# Side-chain changes in a nanobody designed against a helix-hairpin-helix protein

The target is a helix-hairpin-helix domain-containing protein from Phenylobacterium.

Target sequence: MDLNTASVESMAKLVGLDRAYDLLLWRPYLDWSELGAVPGFGPALIAKLKTAGARIKLPGDPRTFCDQLNLPR

Starting nanobody, numbered sequentially along the chain: EVQLVESGGGVVQPGGSLRLSCAASGSTSGIRRMYWYRQAAGIERELIATITRGGLTNYVDSVKGRFTISRDNSENTMYLQMNSLRAEDTGLYYCAALLIAGRVRYVYWGQGTLVTVSS

This is the structural model for those sequences.
Amino acid sequence: MDLNTASVESMAKLVGLDRAYDLLLWRPYLDWSELGAVPGFGPALIAKLKTAGARIKLPGDPRTFCDQLNLPR
Amino acid sequence: EVQLVESGGGVVQPGGSLRLSCAASGSTSGIRRMYWYRQAAGIERELIATITRGGLTNYVDSVKGRFTISRDNSENTMYLQMNSLRAEDTGLYYCAALLIAGRVRYVYWGQGTLVTVSS
């Protein structure tokens, strides 16, 4: 499961609905350090996600996420 | 609220080096990610590099191998080391910070520091 593209329903099975919407709100993620800043995402929950096979798939071009973030390319 | 101040710009010959700084102040603990952008005359700002709070870096192809983004863990300062500078690198260099607070995304910008690469 890629945290940048997974459905809110599949994320909610792991973290609950409220936290799944917080994950959605703070997309995109570049690495795991950025999840630690999301409310409620402490080391235990992050470890649970990793054990469940969650990943952060990063494209090679940093411009890929600029439109999603309303940033200049 | 975050304030960003760039410094280190100047005039340099092709092949030369410069080190830019971006000092962040204010409510900096919420910053997730920082960016360097540049803007040449008559062109929109373009992304050059990004760094996460965990230190992951990424670069556009035009600067890969020549520029290095870094941060100082103790001073809330981001750096851009620019080596092998070319005339095409001339422009106004901005830092930007992505902050999330209260379920709202914010982007803060510095005022820019000028880099001129000229013979």

All structures and binding outcomes here are computed predictions, with no experimental measurements behind them.

(1) N58L changes a CDR2 asparagine of the binder that rests against target P62. The predicted outcome is a gain in binding, and this variant becomes the working design. The leucine keeps the P62 contact and also reaches target L30, suggesting that a nonpolar side chain suits this hydrophobic patch better than an amide.

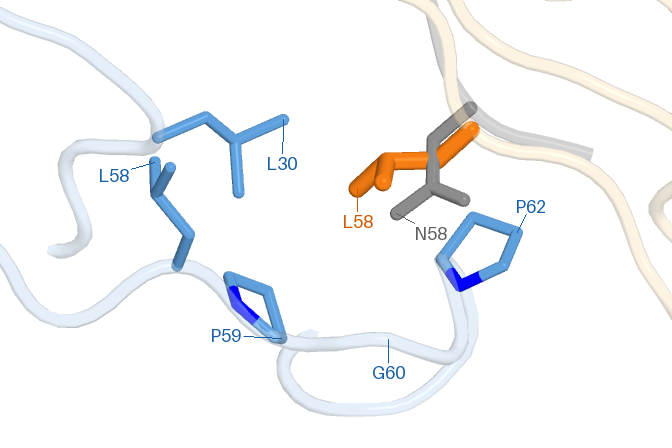
N58L is shown with the old side chain in gray, the new one in orange, and target residues including L30, L58 and P62 in blue. The close-ups each come from a single predicted structure, whose polar contacts are dashed; only those that persist from model to model count as bonds in the text.

(2) R33I+I100F alters CDR1 and CDR3. Binder R33 forms a salt bridge with target E34, hydrogen-bonds to the P28 backbone and contacts L30, while binder I100 lies against target W26. Predicted affinity goes down, and both changes are dropped. F100 still meets W26, but I33 only grazes P28, and CDR2 loses contacts with target D31, S33 and E34. Removal of the arginine's polar bonds is the likelier cause, although this pair does not isolate it.

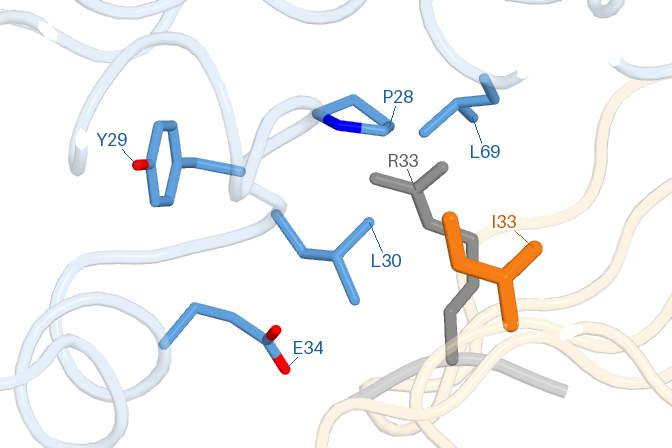
R33I is shown with target P28, L30 and E34.

(3) I100T+R105S replaces the isoleucine beside target W26 and a CDR3 arginine that bonds to the target R27 backbone and touches L69. Judged against the working design, the pair confers no appreciable change in predicted binding and is not kept. T100 stays against W26, while S105 has no stable partner. A new hydrogen bond from the binder G102 backbone to W26 may offset the loss.

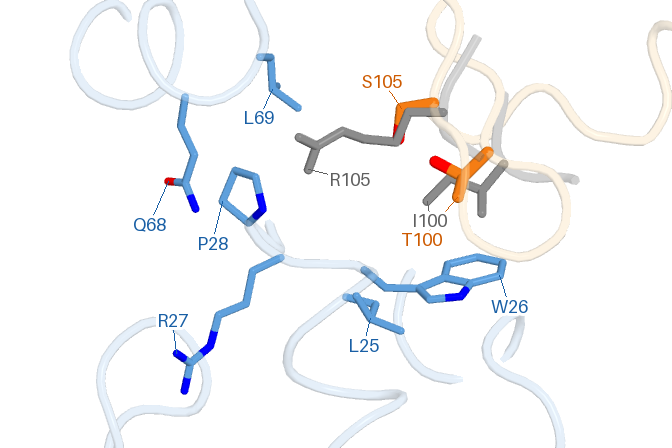
I100T+R105S is shown with target W26, R27 and L69.

(4) R32M+L98Y changes binder R32, which bonds to the target W26 and P28 backbones, contacts Y29 and pairs with E34, and binder L98, which skims target L69. The predicted outcome is no real change in binding, so the working design stands. M32 keeps only the packing against Y29 and E34, and Y98 settles against L69. Binder R53 gains contact with target A37, and R105 bonds to the target L25 backbone. These additions may balance the missing polar bonds.

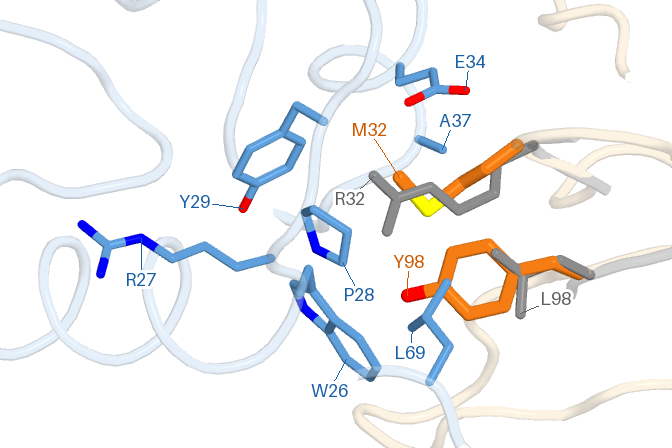
R32M+L98Y is shown with target W26, Y29, E34 and L69.

(5) T52N+V104I replaces a CDR2 threonine that touches target L30, D31 and E34 and hydrogen-bonds to D31, along with a CDR3 valine at the edge of target W26. Predicted affinity is flat, and neither change is retained. N52 bonds to both D31 and E34, while I104 has no lasting contact. The added bond may be offset by the loss of binder R32 packing against E34 and of the binder G54 backbone bond to target S33.

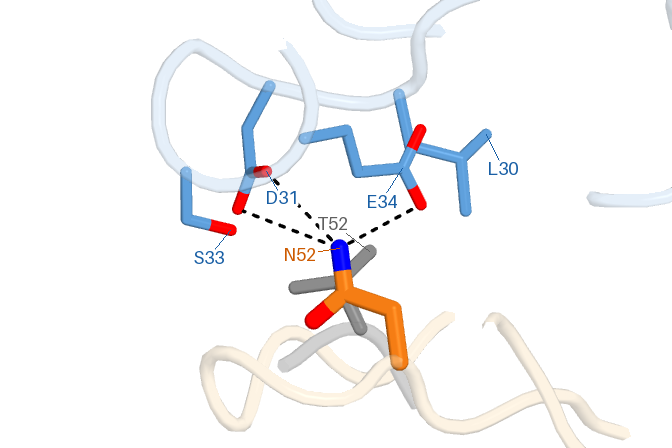
T52N is shown with target L30, D31, S33 and E34.

(6) T52N+I100V again replaces the threonine bonded to target D31, and shortens the isoleucine beside target W26. Relative to the working design, it leaves modelled binding about the same and is set aside. N52 again bonds to target D31 and E34, but V100 loses steady contact with W26, and binder R32 no longer packs against E34. Gains and losses plausibly cancel.

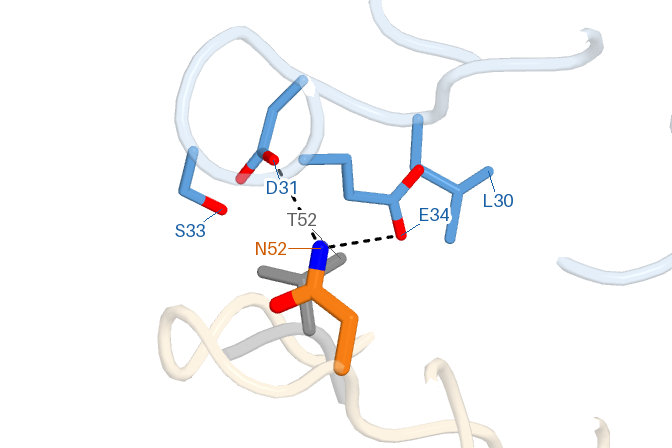
T52N is shown among target L30, D31, S33 and E34.

(7) R33I alone removes the arginine that engages target P28, L30 and E34. The predicted outcome is a loss of binding, and R33 stays. The isoleucine touches P28 but can supply neither the salt bridge nor the backbone bond, and binder T52 loses its hold on target D31. New contacts around target L24 to W26 apparently fail to compensate. R33 thus seems both to grip the target and to help position CDR2.

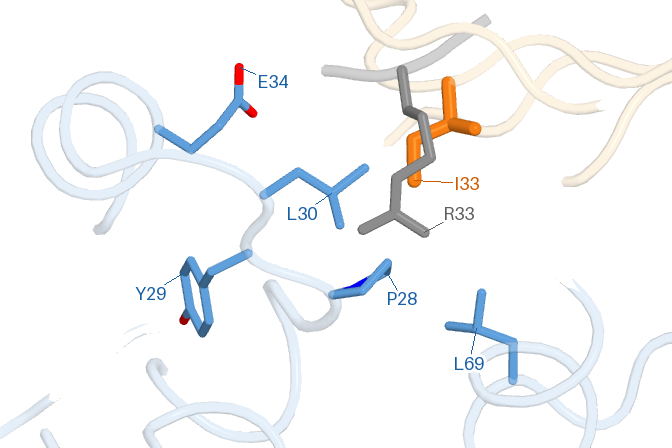
R33I is shown with target P28, Y29, L30 and E34.

(8) R32K+L56V changes the arginine that engages target W26, P28, Y29 and E34, and a CDR2 leucine lying against target D31 and L58. Computed affinity stays level, and the variant is not adopted. K32 preserves the backbone bonds and E34 packing, though not the salt bridge or Y29 contact. V56 keeps both partners, and binder R105 adds a bond to the target L25 backbone. These conservative replacements probably preserve enough of the original fit.

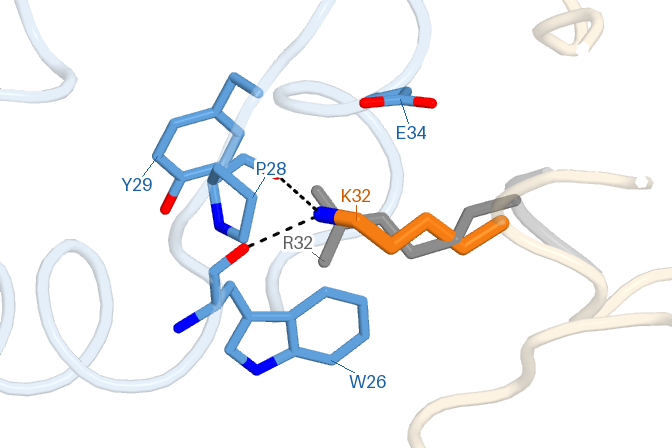
R32K is shown with target W26, P28, Y29 and E34.

(9) T52F puts an aromatic ring in place of the threonine that sits among target L30, D31 and E34. Judged against the working design, it confers diminished predicted binding and is discarded. F52 contacts target P28 and L58 instead, with no bond to D31. Binder R32 loses its salt bridge with E34, and binder R33 its contact with L30. The ring is probably too bulky and nonpolar for this acidic site.

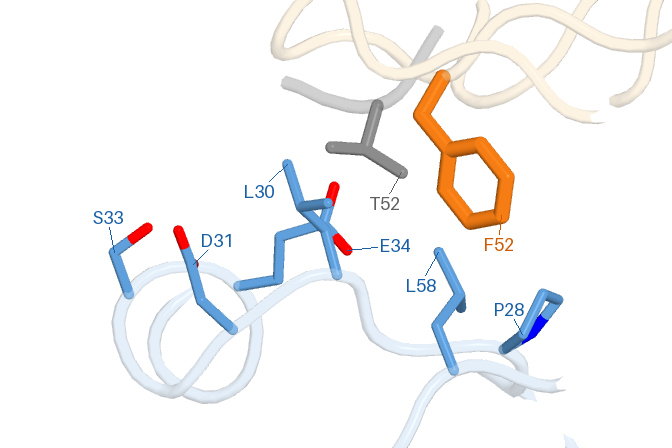
T52F is shown with target P28, D31, E34 and L58.

(10) Y35L+I100L changes a CDR1 tyrosine resting on target L71 and the isoleucine against target W26. The expected outcome is essentially unchanged binding, and neither change carries forward. L100 maintains the W26 contact. L35 leaves L71 and only brushes target F65, but binder T50 now meets F65, which may make up the difference.

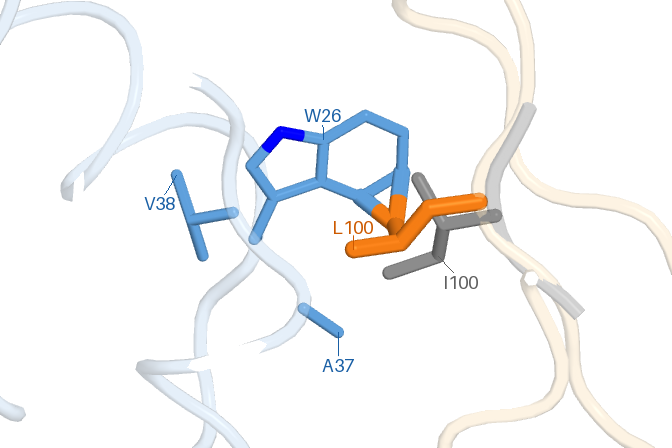
I100L is shown with target W26, A37 and V38.

(11) R33N+A101F replaces the arginine that holds target P28, L30 and E34, and a CDR3 alanine with no regular target contact. Predicted affinity falls, and the variant is dropped. N33 scarcely reaches P28 and E34, F101 finds no partner, and binder T52 again loses target D31, although some contacts form elsewhere. Taken with variant 7, this suggests that polarity alone cannot replace the length and charge of R33.

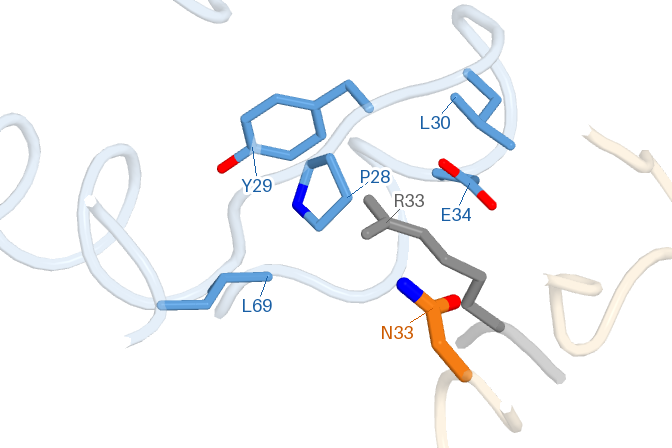
R33N is shown with target P28, L30 and E34.

(12) G54Y+L56Y changes two CDR2 residues, a glycine whose backbone bonds to target S33 and the leucine against target D31 and L58. Compared with the working design, the pair weakens predicted binding and is not kept. Y54 touches S33 without the hydrogen bond, Y56 lies against target L30 and L58, and binder T52 loses D31. The rings may push the loop away from its polar partners, but their separate effects are unknown.

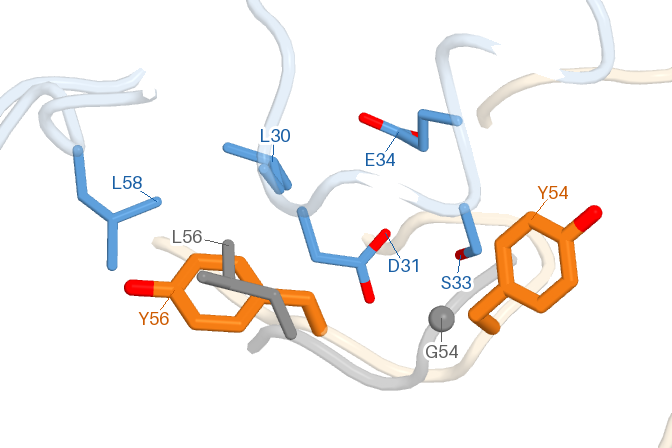
G54Y+L56Y is shown with target L30, D31, S33 and L58.

(13) L98Q+R105Y replaces the leucine that skims target L69 and the arginine that contacts L69 and the target R27 backbone. The predicted outcome is no real change in binding, leaving the working design as it is. Q98 remains marginal, while Y105 leans on target W26 and bonds to the L69 backbone. Position 105 appears able to trade one set of contacts for another.

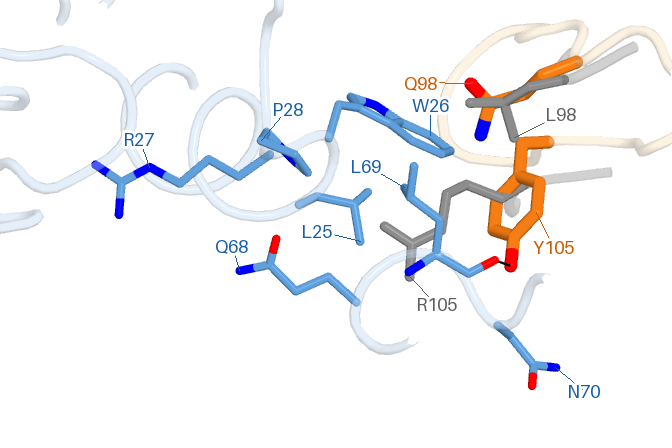
L98Q+R105Y is shown with target W26, R27 and L69.

(14) R33E+T52R reverses the charge of the arginine paired with target E34 and puts an arginine in place of the threonine bonded to target D31. Modelled affinity goes down, and both changes are discarded. E33 has no stable contact and may be repelled by E34. R52 takes over the former R33 interactions with target P28, L30 and E34, but CDR2 loses its bonds to target D31 and S33, and binder L56 leaves target L58. Moving the arginine seems to cost CDR2 its own grip.

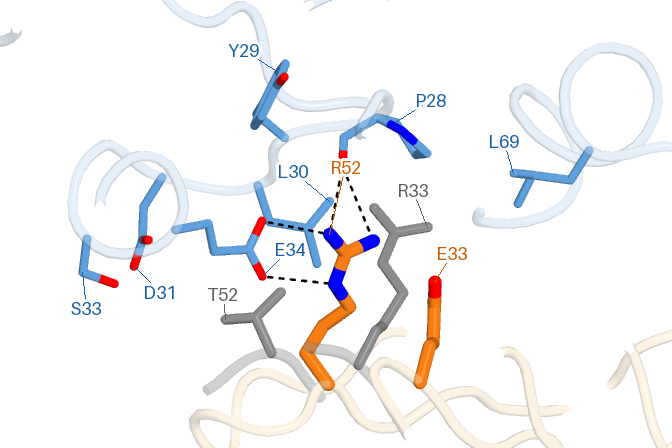
R33E+T52R is shown with target P28, L30, D31 and E34.

(15) T52S+L99E trims the threonine among target L30, D31 and E34 and charges a CDR3 position with no steady target contact. Judged against the working design, it confers no clear change in predicted binding and is not retained. S52 keeps the D31 bond and touches L30 and E34, while E99 stays unengaged. A small hydrogen-bonding side chain appears sufficient at position 52.

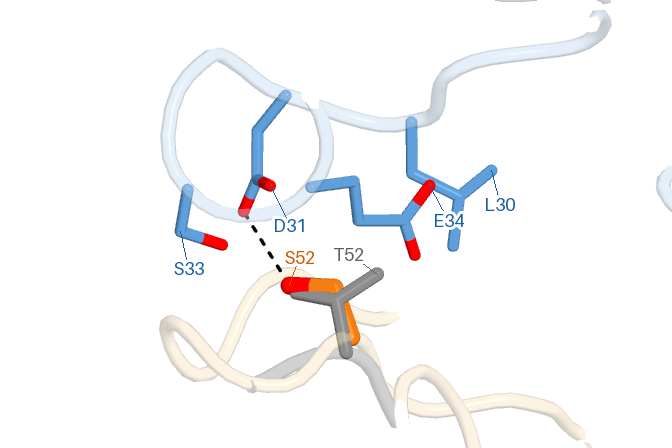
T52S is shown with target L30, D31 and E34.

(16) L58F+R105W changes binder L58, which contacts target L30 and P62, and the arginine that engages target R27 and L69. The predicted outcome is a loss of binding, so the working design stands. F58 reaches target L58 and F65 as well as its former partners, while binder L56 loses target L58. W105 meets target W26 and L69 but lacks the R27 backbone bond. Crowding or the missing bond could matter, but the contacts do not clearly explain the loss.

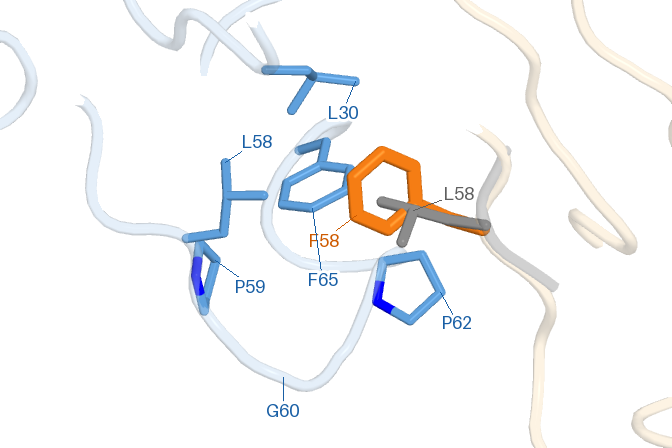
Binder L58F is shown with target L30, L58, P62 and F65.

(17) T52N+I100M replaces the threonine bonded to target D31 and the isoleucine against target W26. Predicted affinity goes up, and both changes join N58L in the working design. N52 bonds to target D31 and E34, and M100 lies against W26. As in variant 5, binder R32 packing on E34 and the G54 bond to target S33 are lost. Since T52N gives no gain in variants 5 and 6, flexible methionine may fit the tryptophan ring better, alone or in concert with N52. The contacts do not settle this.

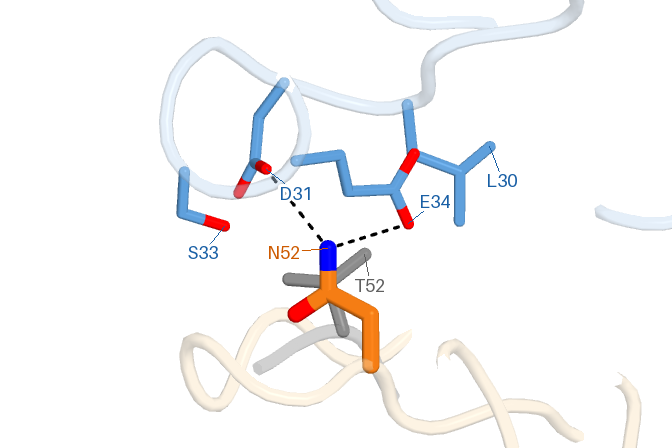
T52N is shown beside target L30, D31, S33 and E34.

(18) L58K+M100I replaces binder L58, now against target L58 and P62, and restores isoleucine beside target W26. Judged against the working design, the pair confers greatly diminished predicted binding and is discarded. I100 still touches W26, but K58 has no stable contact and the nanobody shifts on the target, separating binder Y35 from target L71 and binder Y37 from target P72. Because I100 is tolerated alongside N52 in variant 5, a charge in the hydrophobic patch is probably the main cause.

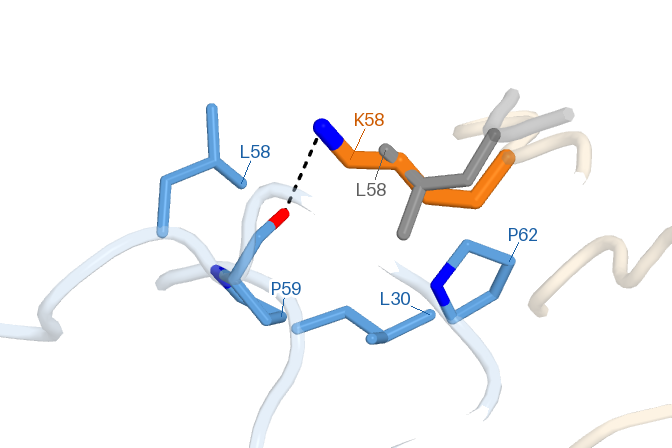
Binder L58K is shown with target L30, L58, P59 and P62.

(19) L56S+R103G shortens the leucine against target L30, D31 and L58 and removes a CDR3 arginine that forms a salt bridge with target D22 and touches L25. The predicted outcome is a gain in binding, and both changes are kept. S56 hydrogen-bonds to D31, while G103 only grazes L25. Binder R32 regains packing against target E34 and bonds to its backbone, and binder N52 reaches L30. A better polar fit around D31 may outweigh the lost salt bridge, though neither change is tested alone.

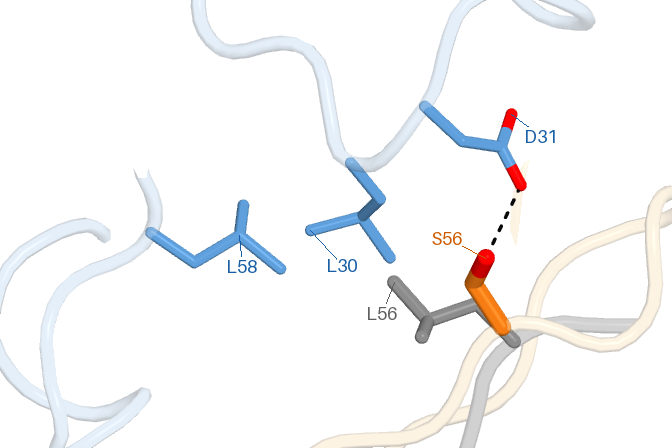
L56S is shown with target L30, D31 and L58.

The best design carries T52N+L56S+N58L+I100M+R103G. It is predicted to bind far better than the starting nanobody, and its interface is modelled with confidence.

Final sequence: EVQLVESGGGVVQPGGSLRLSCAASGSTSGIRRMYWYRQAAGIERELIATINRGGSTLYVDSVKGRFTISRDNSENTMYLQMNSLRAEDTGLYYCAALLMAGGVRYVYWGQGTLVTVSS

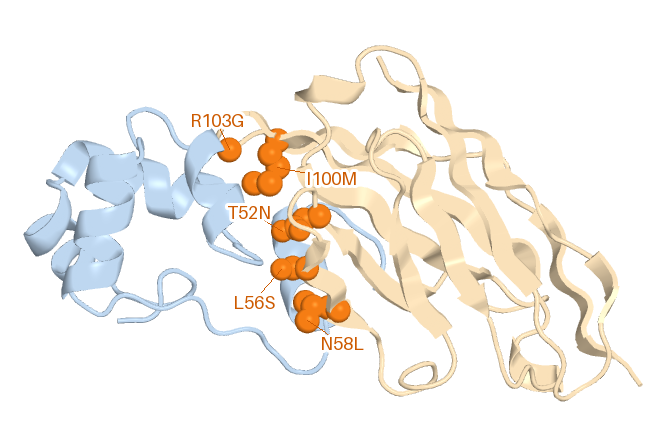
The final complex is shown with the target in pale blue, the binder in pale orange, and side chains that differ from the start as orange spheres.

The predictions favor a binder that meets target D31 and E34 with polar groups and the nearby hydrophobic patch with an aliphatic side chain. The clearest preferences are arginine at binder position 33, bridging target E34 and the P28 backbone, and leucine at position 58, against target L58 and P62. In CDR2 they also favor compact hydrogen-bonding residues, N52 and S56, with G54 retained. In CDR3, M100 covers target W26 and L69. Support for N52, S56, M100 and G103 comes only from paired changes.

Binder Y35, Y37, L47, V60, V107 and W109 complete the modelled interface around target P62, R63 and L71 to R73, although only Y35 among them is varied. Positions 32, 98 and 105 accept several kinds of side chain, and the R103 salt bridge appears dispensable. The predictions disfavor replacing R33 or placing an aromatic ring at 52. On the evidence of paired changes, they also disfavor tyrosines at both 54 and 56, phenylalanine at 58 together with tryptophan at 105, and above all lysine at 58.